The target is a nucleoside 2-deoxyribosyltransferase from Planctomycetia: MRIFLAGIMQGSFREMELHSQEYRTRLKEMLEKYVPDSAVYDPFEKHTGSVNYSDELGKKVFLGHNYLCREMDVILAFIPEASMGTAVEIWEGNQHGAVVVSVSPLKKNWAVKFLSHVIYATLEELEEDIHSGRFVERVAEIRQKIGPKSDFGQNFGVPH

We start from this 63-residue minibinder: NDDALFLEFLRFLFRAFSRFYPKDFGGDPEKIFDFFKDFFERNYPDRDSTRFFRKFFEEYFLR

Predicted structure:
């Protein structure tokens, strides 16, 4: 299961930055432990200096992450506040056959409401389902409803 | 420097691909790299991106 950790860092002030990556690291560890054969991509794991990117580099990185969302089985998005960047990521996943799982209080926001297949109110609720195996079951139920993702290898060696 | 930062980004993406697809290619790193190359060329068709990708390819095989 290929999982993209979409969403913003929790907290924008210096005091809250100490915890901003902690939830992503914890989720990655829980997914790797409780979701068999999971591979988790965290776009913030090594891009702490992205604020210093030129516009040209920033564009390549931004678009590169959006392109990667197209290849994912699951987009797991943390959305405590409205975010245009996160909305693009869940859109790319939704349109390319990913199961979109959002953690958000924004149940009336149309991007969250209409692009998400599952909405958890809190990180704690998501973590309980990961631990119990219910997360995997829910993803499988949605996969069955939306159909298979494109077969791996169909694009390998094929000219475009 | 943008060149070094973009090569680091390419390395980070390739590590993700190596974890995503090793079973599909029997763990063959050359086949995984060819799949990554196809992904990158489809999405970054410009000459500047092709140059950086060539540098990444050379670095990968020199290790």

The site on the target spans a helical face carrying L57, K60, G64, Y67 and L68, strands carrying R2 and Y41, and a loop around F156. Every structure and effect we discuss comes from comparing computed models, with nothing measured. Each candidate is built on the best design so far, which we call the parent.

## Candidate 1

We begin in the binder's first helix with D to F at position 2, L to Y at 5 and F to E at 20. Of the two, parent and candidate, the better predicted binder is the parent. Neither settles convincingly on the target, so contacts cannot tell us why.

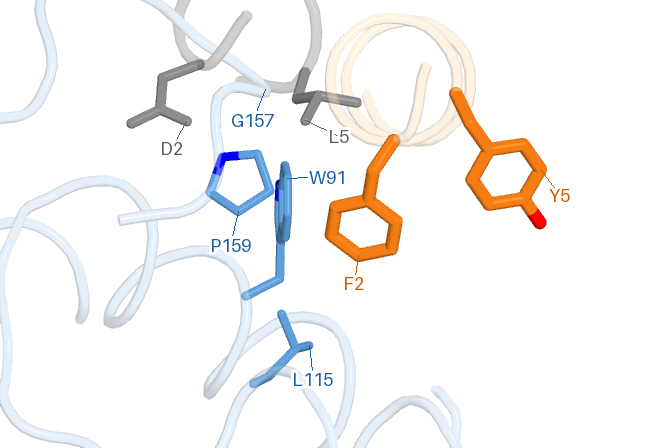
Positions 5 (L to Y) and 2 (D to F), old binder laid onto the new pose, with old side chains gray, new ones orange, and target W91, L115, G157 and P159 blue. The close-ups each come from a single predicted structure, whose polar contacts are dashed; the text follows the consensus of the predictions, so the two can differ.

## Candidate 2

Next is N to A at position 43, in the second helix. Predicted affinity goes up, and we keep the replacement. The binder now has a credible placement, with A43 against target Y67. Plausibly that ring prefers a nonpolar neighbour to an amide.

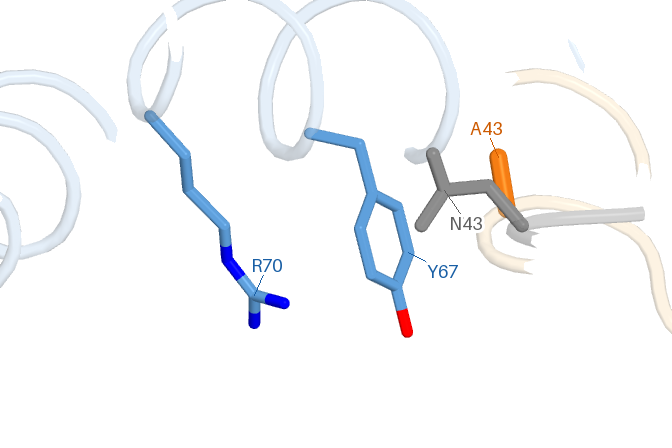
N to A at position 43, with target Y67 and R70.

## Candidate 3

After F to V at position 6 and A to Q at 43, modelled binding is much weaker. The parent's F6 lies against target L57 and K60; the candidate has no reliable placement. Shortening that side chain, or returning an amide beside target Y67, could be responsible.

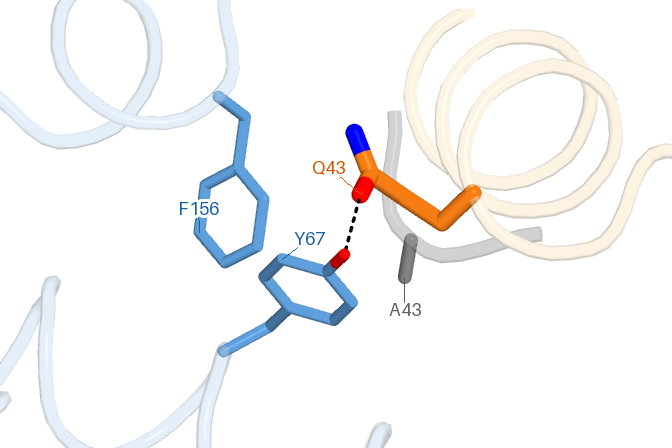
A to Q at position 43, with target Y67 and F156.

## Candidate 4

We check F to W at position 17 in silico, and it looks like a major downgrade. F17, in the first helix, rests on target L68. With tryptophan the docking becomes uncertain, suggesting too little room for a double ring.

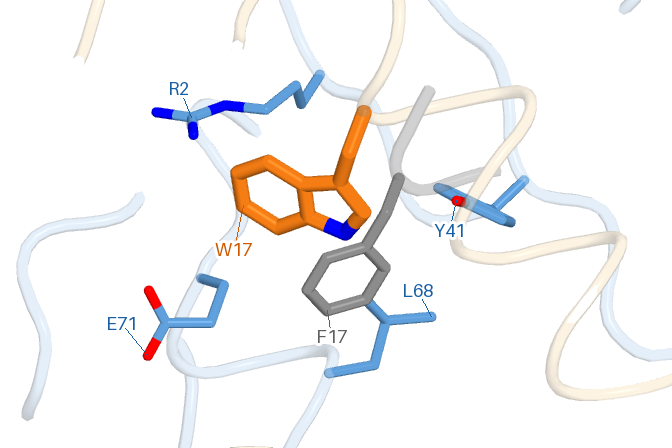
F to W at position 17, with target R2, Y41, L68 and E71.

## Candidate 5

This candidate carries D to E at position 2, F to S at 9, A to R at 43 and Y to Q at 44; predicted binding is greatly diminished. No dependable pose remains. Among the possible causes is the removal of two binder rings: F9 from target V61 and H65, and Y44 from target K60.

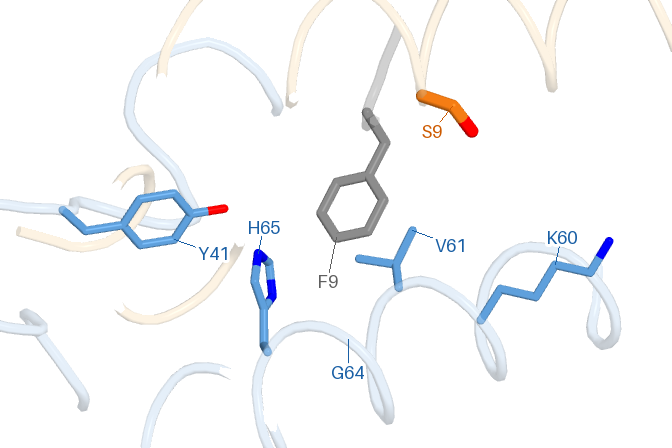
F to S at position 9, overlaid on the parent's pose, with target V61, G64 and H65.

## Candidate 6

Introduce Y to R at position 44 alone, and you get a steep decline in expected binding. This loop tyrosine leans on target K60 and hydrogen-bonds to the backbone of K60 and G64. Arginine leaves the pose unresolved, perhaps because it trades a ring for positive charge beside a lysine.

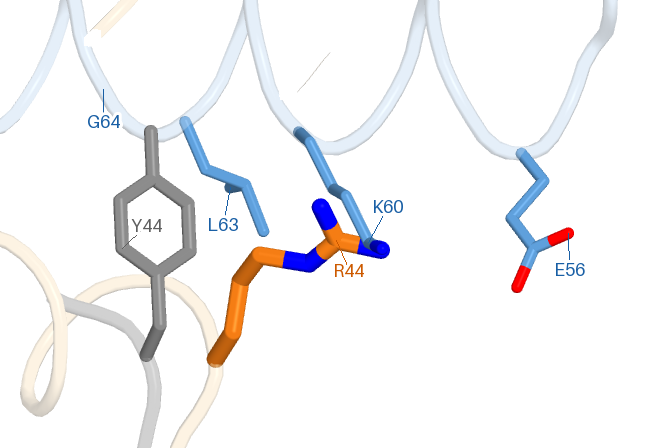
Y to R at position 44, overlaid on the parent's pose, with target K60, L63 and G64.

## Candidate 7

Now take L to F at position 5, F to P at 9, F to M at 25 and A to R at 43. Between this and the parent, the prediction strongly favors the parent. There, binder L5 touches target Y53 and L57, and binder F25 touches target P159; here, no placement is trustworthy. Proline may disrupt the first helix, though its effect is not isolated.

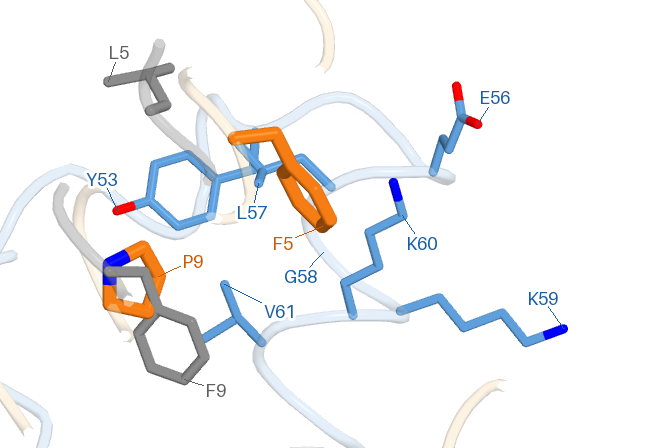
Positions 9 (F to P) and 5 (L to F), overlaid on the parent's pose, with target Y53, L57 and V61.

## Candidate 8

With D to Q at position 2, F to E at 6, K to Y at 23 and D to E at 24, computed affinity drops. The parent's D2 hydrogen-bonds to target S54, and its K23 forms a salt bridge with target D37. Changing these, or putting charge against target L57, might explain why the pose becomes doubtful.

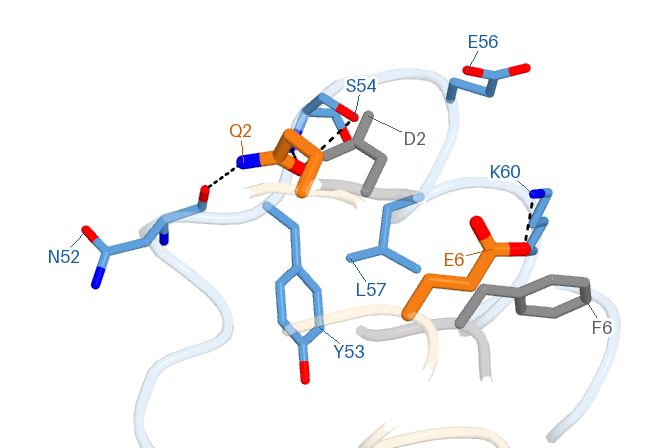
Positions 2 (D to Q) and 6 (F to E), with target S54, L57 and K60.

## Candidate 9

After F to W at position 39, modelled binding is stronger, giving us a new parent. Both rings reach from the second helix to target Y67, L68 and E71, but tryptophan adds G64 and gives up F156. Covering more of the helical face seems to outweigh this and other lost contacts with target G157 and P159.

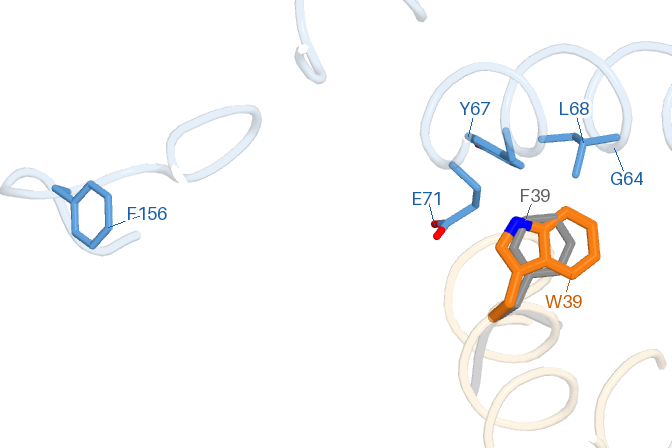
F to W at position 39, with target G64, Y67, L68, E71 and F156.

## Candidate 10

Checked in silico, F to M at position 20 looks like a downgrade. Methionine keeps the ring's contacts with target R2, A39, Y41 and M72, and adds F152. The cost may lie next door, where binder R19 and Y21 lose their hydrogen bonds to the target's V40 backbone and R2, respectively.

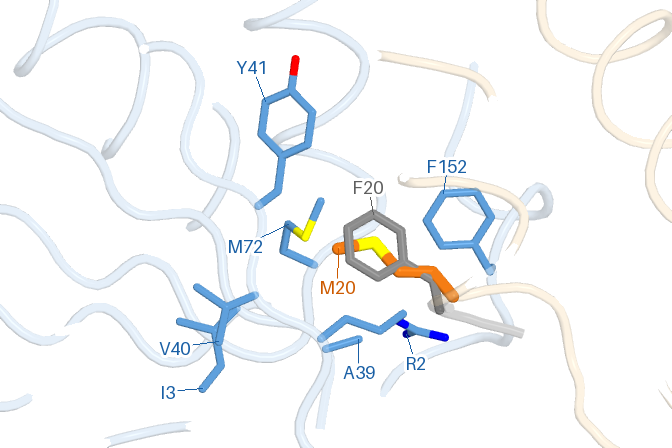
F to M at position 20, with target R2, A39, Y41, M72 and F152.

## Candidate 11

Here we have D to E at position 2, F to Y at 6 and F to M at 12; predicted binding is diminished. The first two keep their main partners, while position 12 exchanges target E45 for H47. New salt bridges appear elsewhere, but may not repay the packing lost between binder L13 and target Y41, and between binder W39 and target G64 and L68.

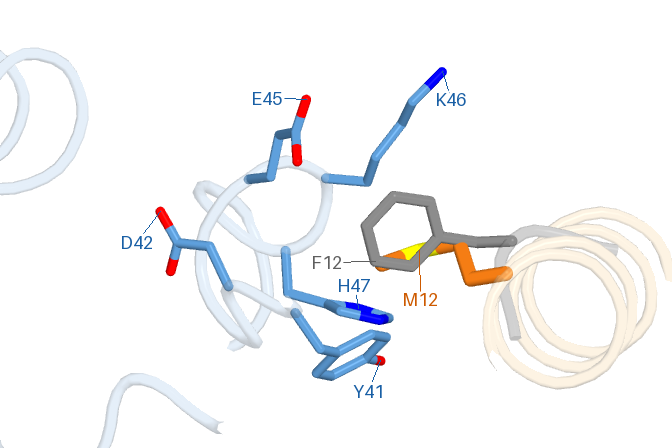
F to M at position 12, with target Y41, E45, K46 and H47.

## Candidate 12

Introduce R to Y at position 19, and expected binding falls sharply. The arginine, in the first helix, hydrogen-bonds to the backbone of target V40. Tyrosine may be unable to reproduce that reach, and the binder no longer docks with any certainty.

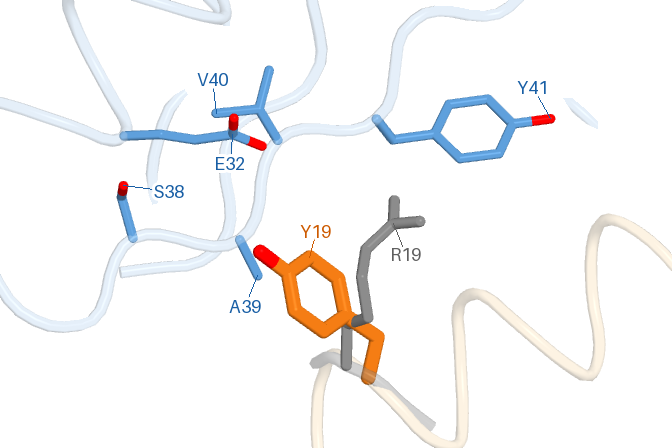
R to Y at position 19, with target E32, S38 and V40.

## Candidate 13

We pair A to M at position 16 with F to M at 20. Of parent and candidate, the better predicted binder is the candidate, so both replacements stay. Where alanine touches only target Y41, M16 also reaches A39 and V40. Binder M20 leaves target A39 and Y41 for L68, keeping R2 and M72. Since M20 alone is unfavorable, M16 appears to make the difference, perhaps by taking over the strand surface.

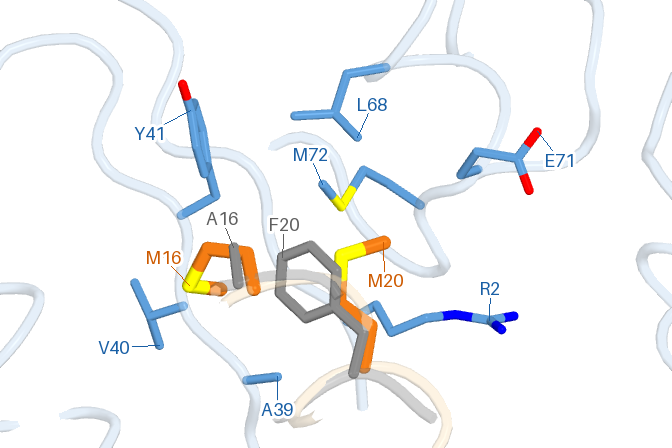
Positions 20 (F to M) and 16 (A to M), with target A39, V40, Y41, L68 and M72.

## Candidate 14

With F to S at position 12, A to Y at 43, Y to F at 44 and F to L at 56, computed affinity rises, and all four carry forward. Binder F44 gives up tyrosine's hydrogen bonds but spreads across target K60, L63, G64 and Y67, while binder Y43 stays on target Y67. The binder's S12 only grazes the target, and its L56 makes no lasting contact. Broader packing at 44 is a plausible contributor.

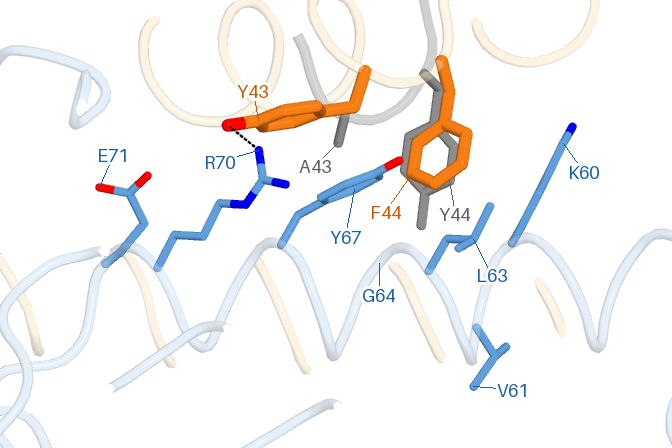
Positions 44 (Y to F) and 43 (A to Y), with target K60, L63, G64 and Y67.

## Candidate 15

After F to S at position 9, R to Y at 19, D to S at 38 and D to Y at 46, modelled binding is far weaker. The parent's R19 and D46 form salt bridges with target E32 and K60, its F9 covers the helical face, and its D38 touches target F156. The candidate lacks a convincing pose, and any of these replacements could contribute.

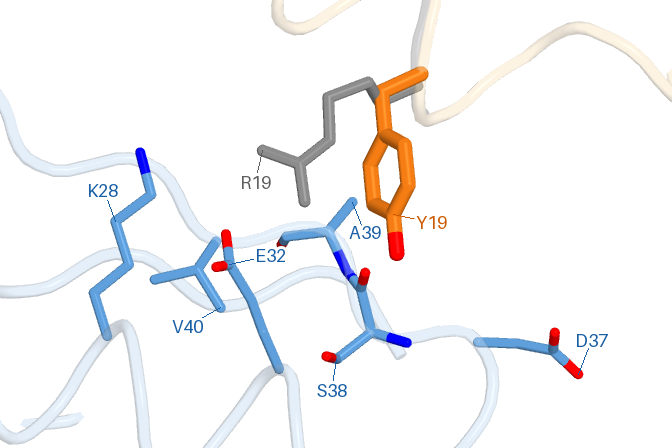
R to Y at position 19, overlaid on the parent's pose, with target K28, E32, S38 and V40.

## Candidate 16

We check F to Y at position 6, R to E at 15 and M to F at 20 in silico, and see a large downgrade. Binder Y6 keeps target L57 and K60, position 15 no longer holds a like charge near target K46, and binder F20 adds target A39. Binder M16 loses target M72, but such modest shifts do not explain so large a drop.

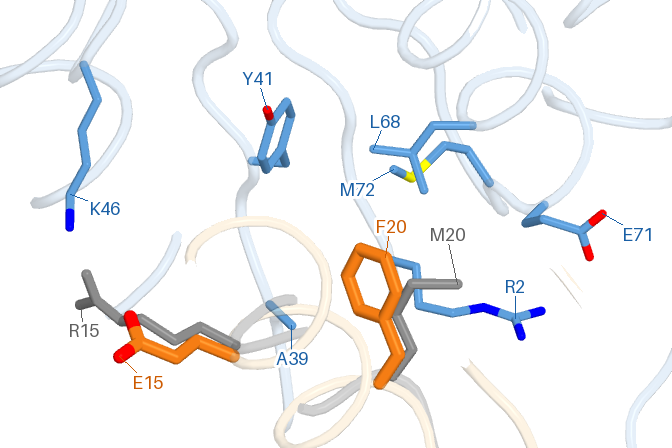
Positions 20 (M to F) and 15 (R to E), with target R2, A39, K46 and M72.

## Candidate 17

This candidate carries L to E at position 5, R to E at 47 and Y to E at 60; predicted binding is enhanced, and it becomes the parent. Loop position 47, previously without a steady partner, now forms a salt bridge with target K60, despite nearby target E56. That pairing may be what helps. Binder E5 retains leucine's contacts with target Y53 and L57, while binder E60 has no lasting contact.

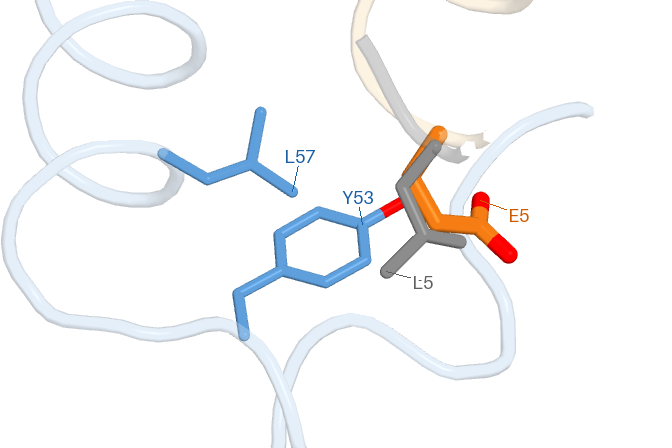
L to E at position 5, with target Y53 and L57.

## Candidate 18

Introduce L to V at position 10, and you get a decline in expected binding. Neither side chain steadily touches the target, though binder F44 loses target L63. The effect is probably indirect, since valine is shorter and less suited to a helix.

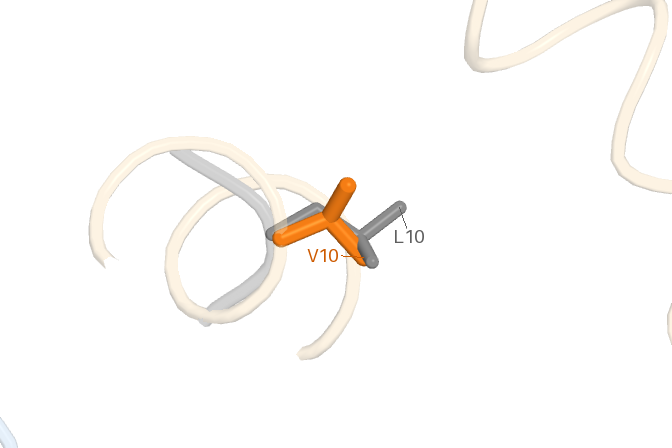
L to V at position 10, with no target residue close enough to draw.

## Candidate 19

Take L to Q at position 13, M to L at 16, F to K at 17 and Y to F at 21. Of the two designs, the parent is by far the better predicted binder. Its L13 and M16 cover target Y41, its F17 meets target L68, and its Y21 meets target V158. The candidate cannot be placed reliably, possibly because glutamine and lysine suit those hydrophobic surfaces poorly.

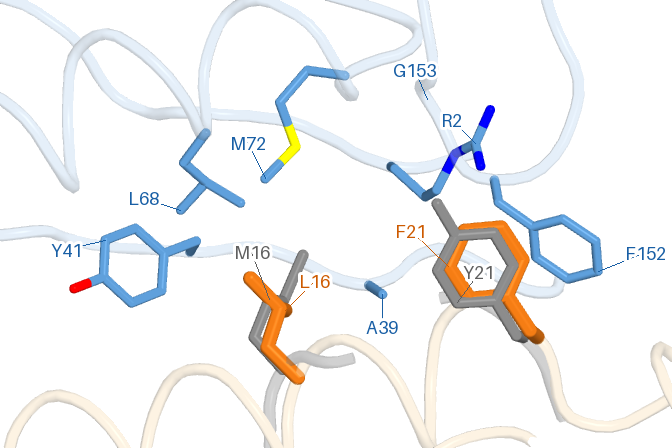
Positions 16 (M to L) and 21 (Y to F), with target R2, A39, Y41 and M72.

## What the target wants

The best design is candidate 17, with a confidently modelled interface and far better predicted binding than the start: NDDAEFLEFLRSLFRMFSRMYPKDFGGDPEKIFDFFKDWFERYFPDEDSTRFFRKLFEEEFLR

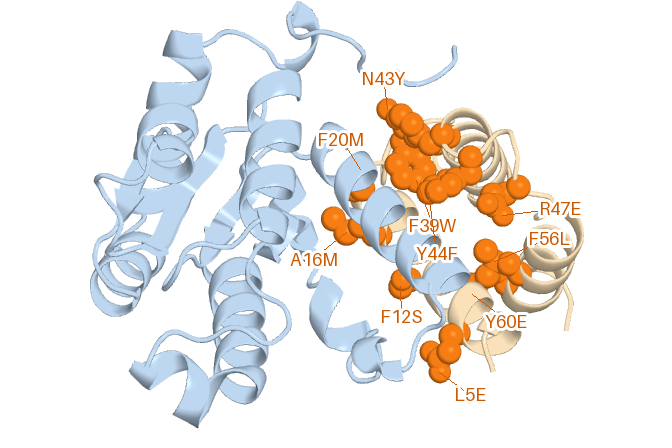
The final complex, target pale blue and binder pale orange, with side chains that differ from the start as orange spheres.

The predictions favor a broad hydrophobic face on the binder. Its F6, F9, F17, W39, Y43 and F44 cover the target helix from L57 to E71. Ring size matters locally: tryptophan is favored at 39, phenylalanine at 17. Against the target's strands, the favored set is binder L13, M16 and M20, with methionine at 20 favored only alongside M16. Binder Y21, F25 and F35 lie on the target's F156 to P159 loop.

Around that face, the favored design has binder D2 hydrogen-bonding to target S54, binder R19 reaching the backbone of target V40, and an acidic loop residue, binder E47, pairing with target K60.

The predictions argue against arginine at binder position 44, tyrosine at 19, asparagine at 43 and valine at 10, even though that last position lies off the interface. Less certainly, because the replacements come in groups, they also discourage removing the rings at 6 and 9 or putting polar side chains at 13 and 17.